# Fitting a Nanobody to an Alanine-Rich Helical Surface: Worked Mutants

## The problem posed by the site

The target is an aminoglycoside phosphotransferase domain-containing protein from Streptomyces. The binder is a nanobody, a single antibody domain whose three loops (CDR1, CDR2 and CDR3) do most of the gripping. Structures and binding effects alike are computed here; however plausible they look, nothing has been measured.

Target sequence: MEAATRSDTDAPAAAIMATHGPLLAEEPRVLTHYDFWSGNVLWQDDQLTGIVDWSGASLAPRGFDVSWCRLDLVLLHGPFAAEAFLSAYEEASGMPVPSMALWDLFALTNSHRSVETWLPNYHDLGRTDLTTAELRRRHTAWTDDCLASYRERT

Starting nanobody: QVKLQESGGGLVQPGGSLRLSCASSVPVSSLVYMGWYRQAPGKQRELVAGILGDGFTVYADSVKGRFTISRDDAKNTVFLQMNSLTTEDTAVYYCNALDIEVGRLGSYWGQGTQVTVSS

Folding the sequences together gives this model.
């Protein structure tokens, strides 16, 4: 009974993360924000003017920030926003993000229990139409998509 | 830094049992994951069992039904109960922790403990 609190989707993601997650920590490290999401990006007249709240920044593999941002965009705007972000990121950096599918599963596994608690953050961004049920639905759907992507690439 | 100390390995006959322990210098609930991996001579290190910070457990197919991972949060310790052991379970068993606390991202390994199953 207690084990059923995770969906059929979340259990496989946790297994993949447990199996391969230690290798993620061995990837090359870059300056990483550690909380890169829409609430920490400033805009003026449709121009980016700043990225704020670097208080937790450290060195980590680039997939850490990229996957966290992709998850935020999925919850806020849907999966095509996450795809657009990755394409732009890789174009600007000149290289693919290593292990992107695994990093997305890492972000999903680490947010699974807490995603409903993020609702006030999205309401503060003006998405007062979102509910905890919708955040859970979007999180689960993104987990399914990321599992499919991981399995296709392996 | 997360420090891990394994114990409980040893020599056991086929069909026997052992209980491994991994003491962590930080609360287990604060980690993304703790897990047991094993490496036999000439083979790659493989996942045996893992437990996430929220308590969700995962197992390799080869040990399901025979091994149980658990934790004692008051002691910052994770356990691996190994029953119905066979010679194929002979390996060095390593504890691993994955931590993503602010300012840290790291995979930490213990020194390993030998498990030998032989008659």

Residues are numbered sequentially along each chain, not by an antibody scheme.

The target's site mixes several surfaces. Helical A11, A14, A15 and A18 offer small, shallow side chains, with M17 and P22 nearby. F64, W103 and F106 form an aromatic, greasy area. R6, R29 and R113 carry positive charge, E26 carries negative charge, and the strand S58 to A60 exposes backbone. In the starting model, the binder's CDR2 lies over the alanines and CDR3 reaches the aromatics and the strand. Which side chains suit each part?

## L98N + S107R

Both mutations are in CDR3. L98N swaps a greasy side chain for a polar amide, and S107R swaps a small polar one for a long, positive one. How does this mutant compare with the starting design?

Prediction: it ranks far worse, so the start remains the running best. There, L98 packs against target G21 and F106, and S107 against P22. The mutant has no reliable modelled placement, so its new contacts cannot be read. Losing greasy contact at F106 may contribute, but the two mutations are not separated.

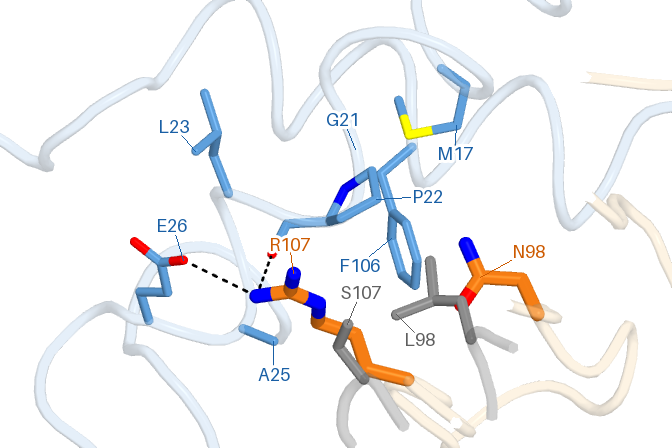
Close-up of L98N and S107R near target residues M17, G21, P22, L23, A25, E26 and F106, with the old side chains gray, the new ones orange and the target blue. In every panel, a dashed line is a polar contact in that particular model; the text goes by what most predictions agree on, which may be fewer bonds.

## E101M + G106P

Again both changes are in CDR3: a negative side chain becomes a greasy one, and flexible glycine becomes rigid proline. What follows?

Prediction: the mutant is strongly disfavored by the calculation, and the running best is unchanged. E101 had only a slight contact with target Y34, and G106 only slight ones with A25 and R29, so little direct contact was at stake. Proline's stiffness may disturb the loop, but the model gives no dependable pose to test that.

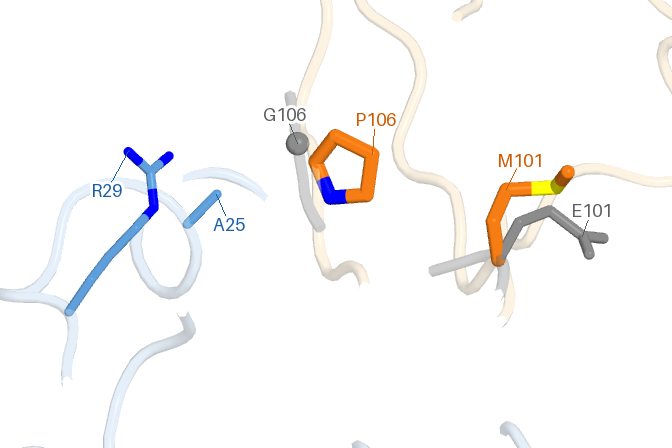
Close-up of E101M and G106P, with target residues A25 and R29.

## L52Y

In CDR2, leucine gives way to tyrosine, which adds an aromatic ring and a hydroxyl. Does the helical surface have a use for them?

Prediction: this mutant ranks far better and becomes the running best. L52 packed on target M17. Y52 packs on R6 and A14 instead, and its side chain hydrogen-bonds to the backbone of A14 and A18. A likely reason is that the hydroxyl finds polar partners in the backbone that leucine cannot use. Nearby, binder D54 gains a salt bridge with R113 while keeping the one with R6.

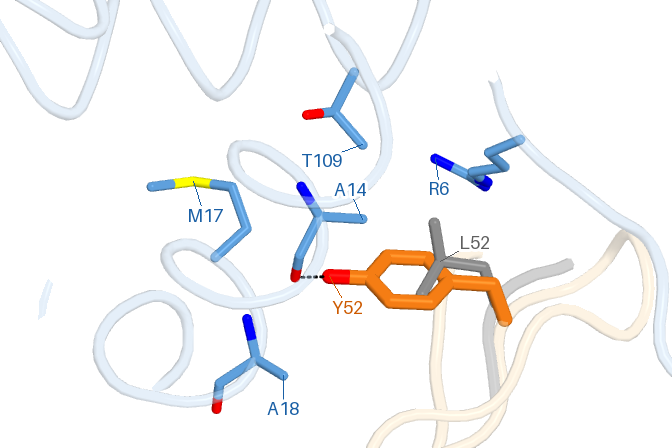
Close-up of L52Y, with target residues R6, A14, M17, A18 and T109.

## Y52I

The same CDR2 position now takes isoleucine: still greasy, but with neither ring nor hydroxyl. How much does that matter?

Prediction: Y52I is predicted to bind far worse, and Y52 stays. The tyrosine's packing on R6 and A14 and its hydrogen bonds to the A14 and A18 backbone have no confident replacement in the model. Isoleucine cannot make side-chain hydrogen bonds, which fits the inference drawn from L52Y.

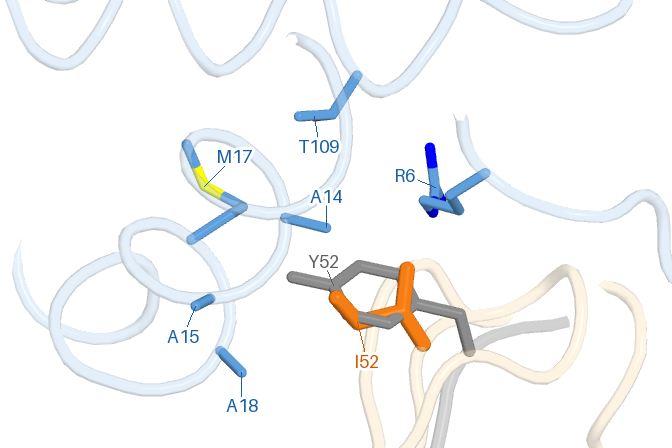
Close-up of Y52I, with target residues R6, A14, A15, M17, A18 and T109.

## L98F + E101I

In CDR3, L98 becomes a larger aromatic and E101 loses its charge for a greasy side chain. Does the added bulk pay?

Prediction: there is almost nothing between this mutant and the running best, which is kept. L98 packed on target F106; F98 reaches G21, P22 and A25 as well. I101 makes no lasting contact, and binder V102 loses its packing on G56. More contact at 98 brings no visible gain, perhaps because changes elsewhere offset it.

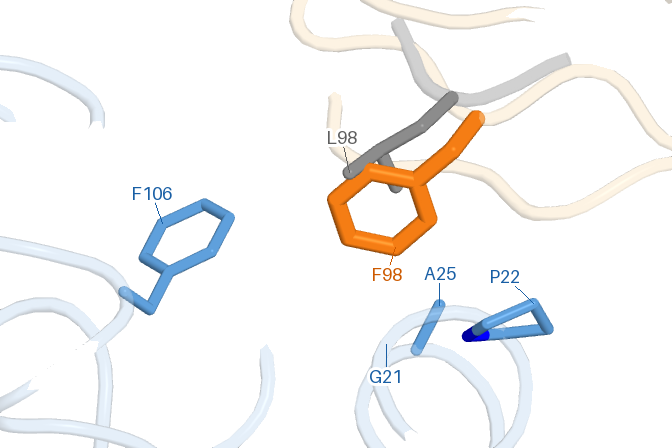
Close-up of L98F, with target residues G21, P22, A25 and F106.

## F56Y + V102R

F56Y adds a hydroxyl to an aromatic ring in CDR2, while V102R puts a long positive side chain in CDR3. Where does the pair land?

Prediction: the mutant ranks better and is the new running best. F56 packed on target R6, A11 and A14; Y56 keeps those and adds A4 and T5. V102 gives up its contact with G56, and R102 settles on nothing in the target. The wider contact at 56 is the likelier source of the gain, though the mutations were not tested apart.

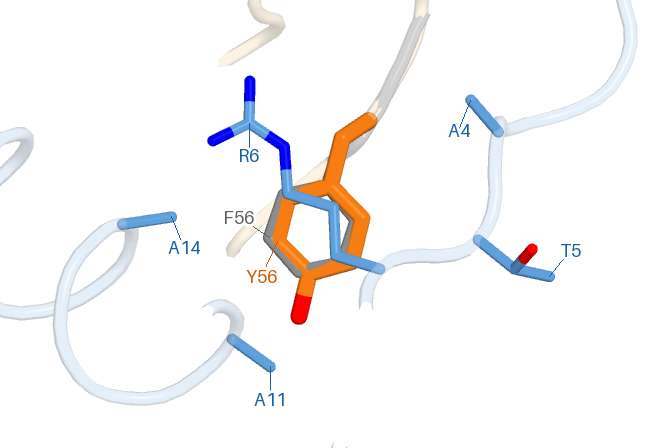
Close-up of F56Y, with target residues A4, T5, R6, A11 and A14.

## N96T + I100F

Two CDR3 changes: N96T trades an amide for a smaller hydroxyl side chain, and I100F offers a ring to the aromatic area. Is that a good exchange?

Prediction: it is disfavored by a wide margin, and the running best holds. F100 actually gains, packing on L24, A25 and W103 besides the F64 and F106 that I100 already touched. But T96 loses N96's packing on P22, and binder Y33 and Y37 leave P22 too. Loss of the P22 contacts may outweigh the new aromatic ones; which mutation is responsible is unknown.

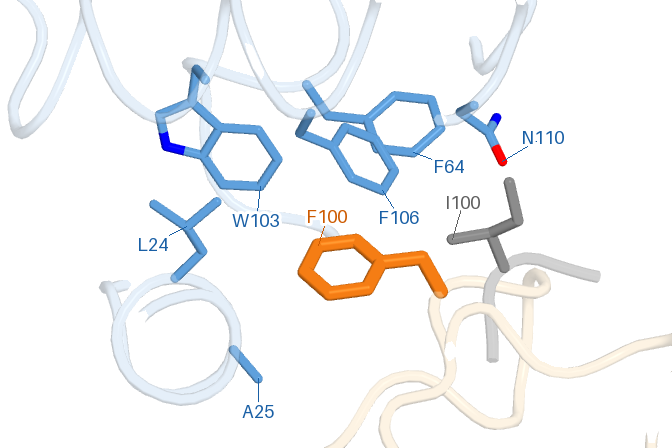
Close-up of I100F, with target residues L24, A25, F64, W103, F106 and N110.

## G106F

Here a single CDR3 glycine becomes phenylalanine, the largest change in bulk so far at this position. Can the loop use it?

Prediction: G106F ranks far worse, and G106 is retained. The new ring makes only slight contact with A25 and R29, little more than glycine had with R29. Binder Y33 also loses its packing on P22, while L98 gains G21. These contacts do not account for so large a drop.

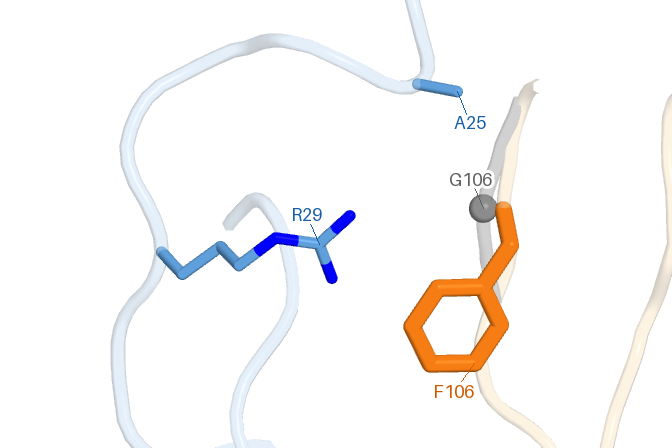
Close-up of G106F, with target residues A25 and R29.

## V32S + N96L

V32S makes a CDR1 side chain smaller and polar; N96L makes a CDR3 one greasy. What is the net effect?

Prediction: this mutant is predicted to bind worse, leaving the running best in place. S32 keeps the same slight contact with N110 as V32, and L96 still packs on P22 as N96 did. The losses lie elsewhere: binder Y33 and W109 leave P22, and W109 drops its hydrogen bond to E26. That weakened edge may explain the result, but neither mutation can be singled out.

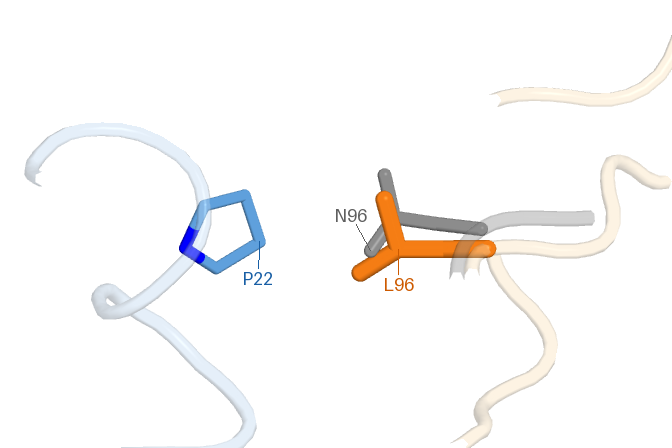
Close-up of N96L, with target residue P22.

## S107V

Late in CDR3, serine becomes valine, similar in size but without a hydroxyl. Does a greasier side chain suit this spot?

Prediction: the calculation disfavors it heavily, so S107 remains. V107 keeps the packing on P22 and adds A25, yet W109 loses its hydrogen bond to E26 and Y33 its contact with P22. Losing polar contact near E26 may matter, but the listed changes look small beside the outcome.

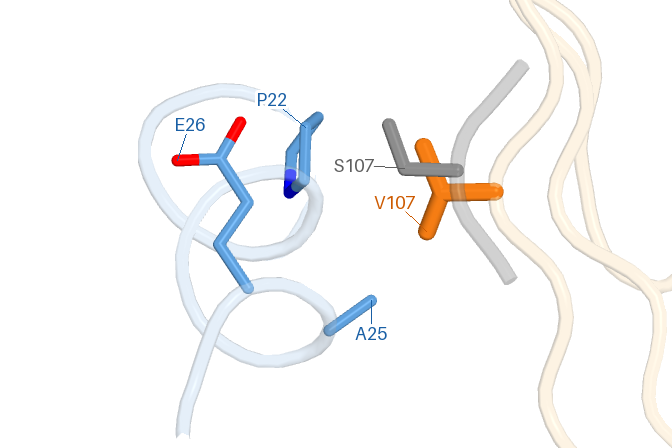
Close-up of S107V, with target residues P22, A25 and E26.

## D54Y + S107P

D54Y removes a negative charge from CDR2; S107P stiffens the end of CDR3. What does the pair do?

Prediction: it ranks far worse, and the running best survives. D54 forms salt bridges with both R6 and R113, and S107 packs on P22. An uncharged tyrosine cannot replace those salt bridges, a probable part of the cost. The mutant's placement is too uncertain to divide the blame.

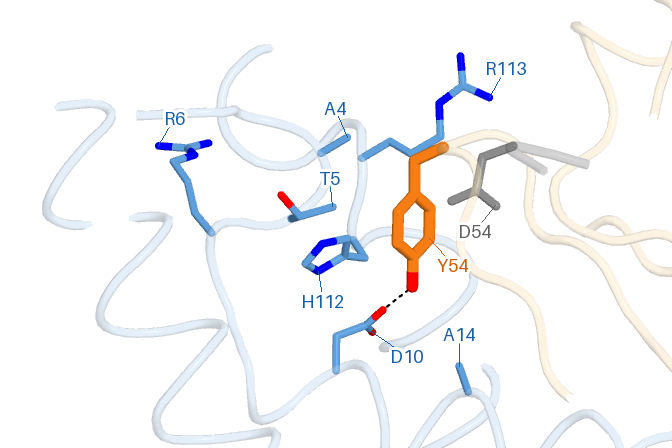
Close-up of D54Y, with target residues A4, T5, R6, D10, A14, H112 and R113.

## V58M + R102Y

V58M lengthens a greasy side chain in CDR2, and R102Y exchanges charge for an aromatic ring in CDR3. Better or worse?

Prediction: far worse, with no change to the running best. M58 touches more than V58 did, reaching A14 and A18 as well as A15. Neither R102 nor Y102 holds a contact with the target. Y33 loses P22 and Y56 loses A4, but these modest shifts leave the result largely unexplained.

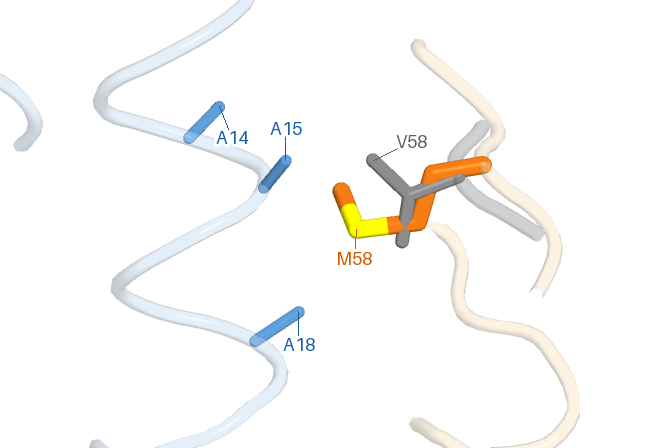
Close-up of V58M, with target residues A14, A15 and A18.

## Y33L + R104G

In CDR1, tyrosine becomes the smaller, greasy leucine; in CDR3, arginine becomes glycine. How does this mutant fare?

Prediction: it is favored by the calculation and takes over as the running best. L33 keeps the packing on A18 but gives up P22. R104 had no lasting contact, whereas G104's backbone hydrogen-bonds to S58. Binder I100 also gains packing and a backbone hydrogen bond at Y34. The new backbone contacts may drive the improvement, though the two mutations remain unseparated.

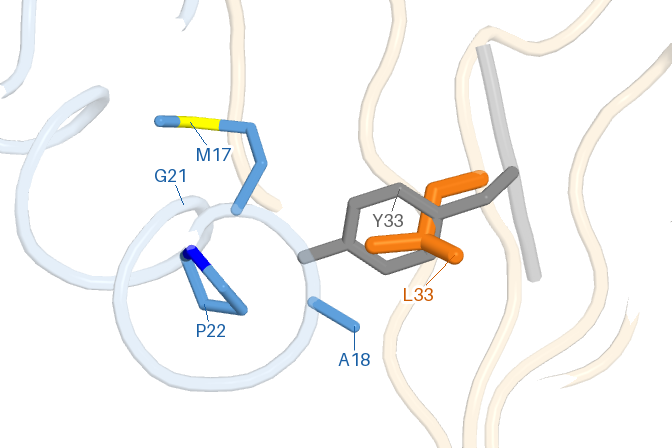
Close-up of Y33L, with target residues M17, A18, G21 and P22.

## Y52W + S107K

Y52W enlarges the CDR2 ring and replaces its hydroxyl with an indole; S107K brings a long positive side chain to CDR3. Do they suit the site?

Prediction: the mutant ranks far worse and is not carried forward. W52 still packs on R6 and A14, and adds M17, but loses both hydrogen bonds to the A14 and A18 backbone. S107 had hydrogen bonds to E26 and the P22 backbone; K107 only packs on A25. Lost hydrogen bonding at both positions is a plausible cause, in unknown shares.

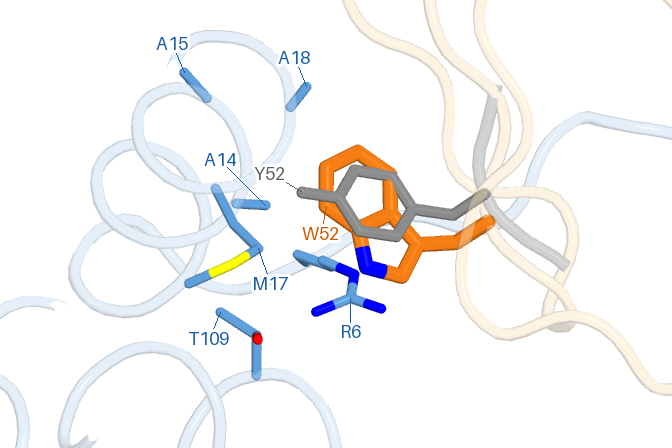
Close-up of Y52W, with target residues R6, A14, A15, M17, A18 and T109.

## L105D + G106F

Next to each other in CDR3, a greasy residue turns negative and a glycine turns aromatic. Can the pair reorganize the contacts?

Prediction: it comes out about level, and the running best is kept. L105 packed on A25, A60, W103 and F106, with backbone hydrogen bonds to R29, Y34 and L59. D105 trades all this for a salt bridge with R29, while F106 of the binder now packs on L24, A25, P61, F64, W103 and the target's F106. The new ring may compensate for the lost leucine.

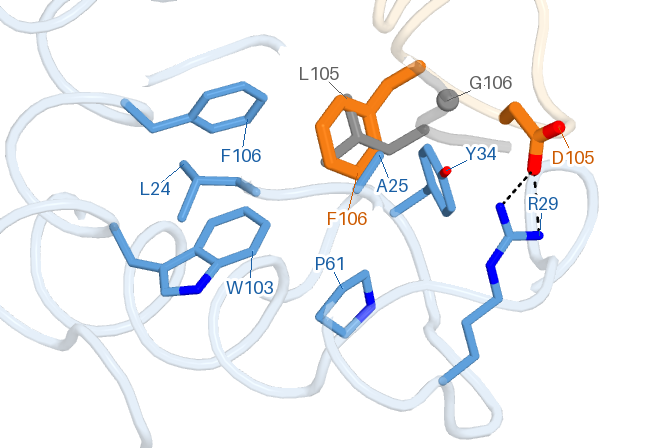
Close-up of L105D and G106F, with target residues L24, A25, R29, Y34, P61, W103 and F106.

## G53S + G106F

G53S adds a small hydroxyl side chain in CDR2, and G106F returns in CDR3, this time beside an intact L105. What changes?

Prediction: very little; the mutant and the running best are rated about equal, and the latter stays. Neither G53 nor S53 holds a target contact. F106 packs on R29, and G103 gains a backbone hydrogen bond with L59, but G104 loses its one to S58 and S107 loses E26. Gains and losses may roughly cancel.

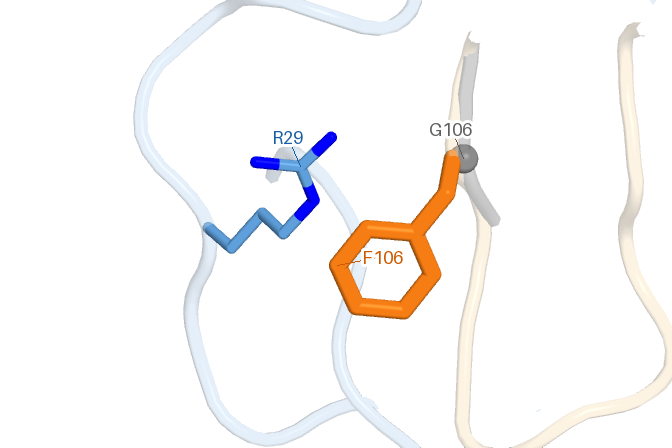
Close-up of G106F, with target residue R29.

## The overall best

The overall best is the Y33L + R104G mutant, which also carries L52Y, F56Y and V102R. It is predicted to bind far better than the starting design.

Final nanobody: QVKLQESGGGLVQPGGSLRLSCASSVPVSSLVLMGWYRQAPGKQRELVAGIYGDGYTVYADSVKGRFTISRDDAKNTVFLQMNSLTTEDTAVYYCNALDIERGGLGSYWGQGTQVTVSS

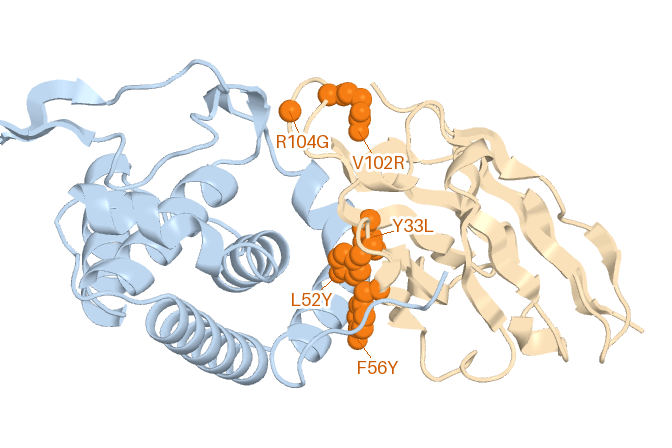
The whole final complex, with the target pale blue, the binder pale orange and the side chains that differ from the start shown as orange spheres.

## What this target wants from a binder

The predictions most clearly favor tyrosine at binder position 52. It ranks far above leucine and isoleucine there, and tryptophan also fell far behind, though alongside S107K. The shallow alanine helix seems to reward a side chain that both packs and hydrogen-bonds to exposed backbone. At 56, a tyrosine spreading over A4 to A14 looks useful, though it was tested only together with V102R.

At 54, a negative side chain suits R6 and R113; the one replacement tried, made with S107P, did badly. Position 107 favors small, polar serine beside P22 and E26. Valine alone was far worse, and arginine, proline and lysine all failed in company.

Facing the aromatic area, 98 tolerates leucine or phenylalanine, while asparagine appeared only in a poor pair. I100 and L105 supply greasy contact, although aspartate at 105 held level when paired with G106F. Glycine at 104 may help by offering its backbone to S58, but it arrived with Y33L, which kept contact with A18.

Contact alone is a poor guide. V58M and S107V touched more of the target directly, yet their mutants ranked far worse. G106F was costly alone in an earlier background and neutral in later pairs, so its value appears to depend on its surroundings. The predictions favor keeping the polar contacts to backbone and charged residues first, and adding bulk only where those survive.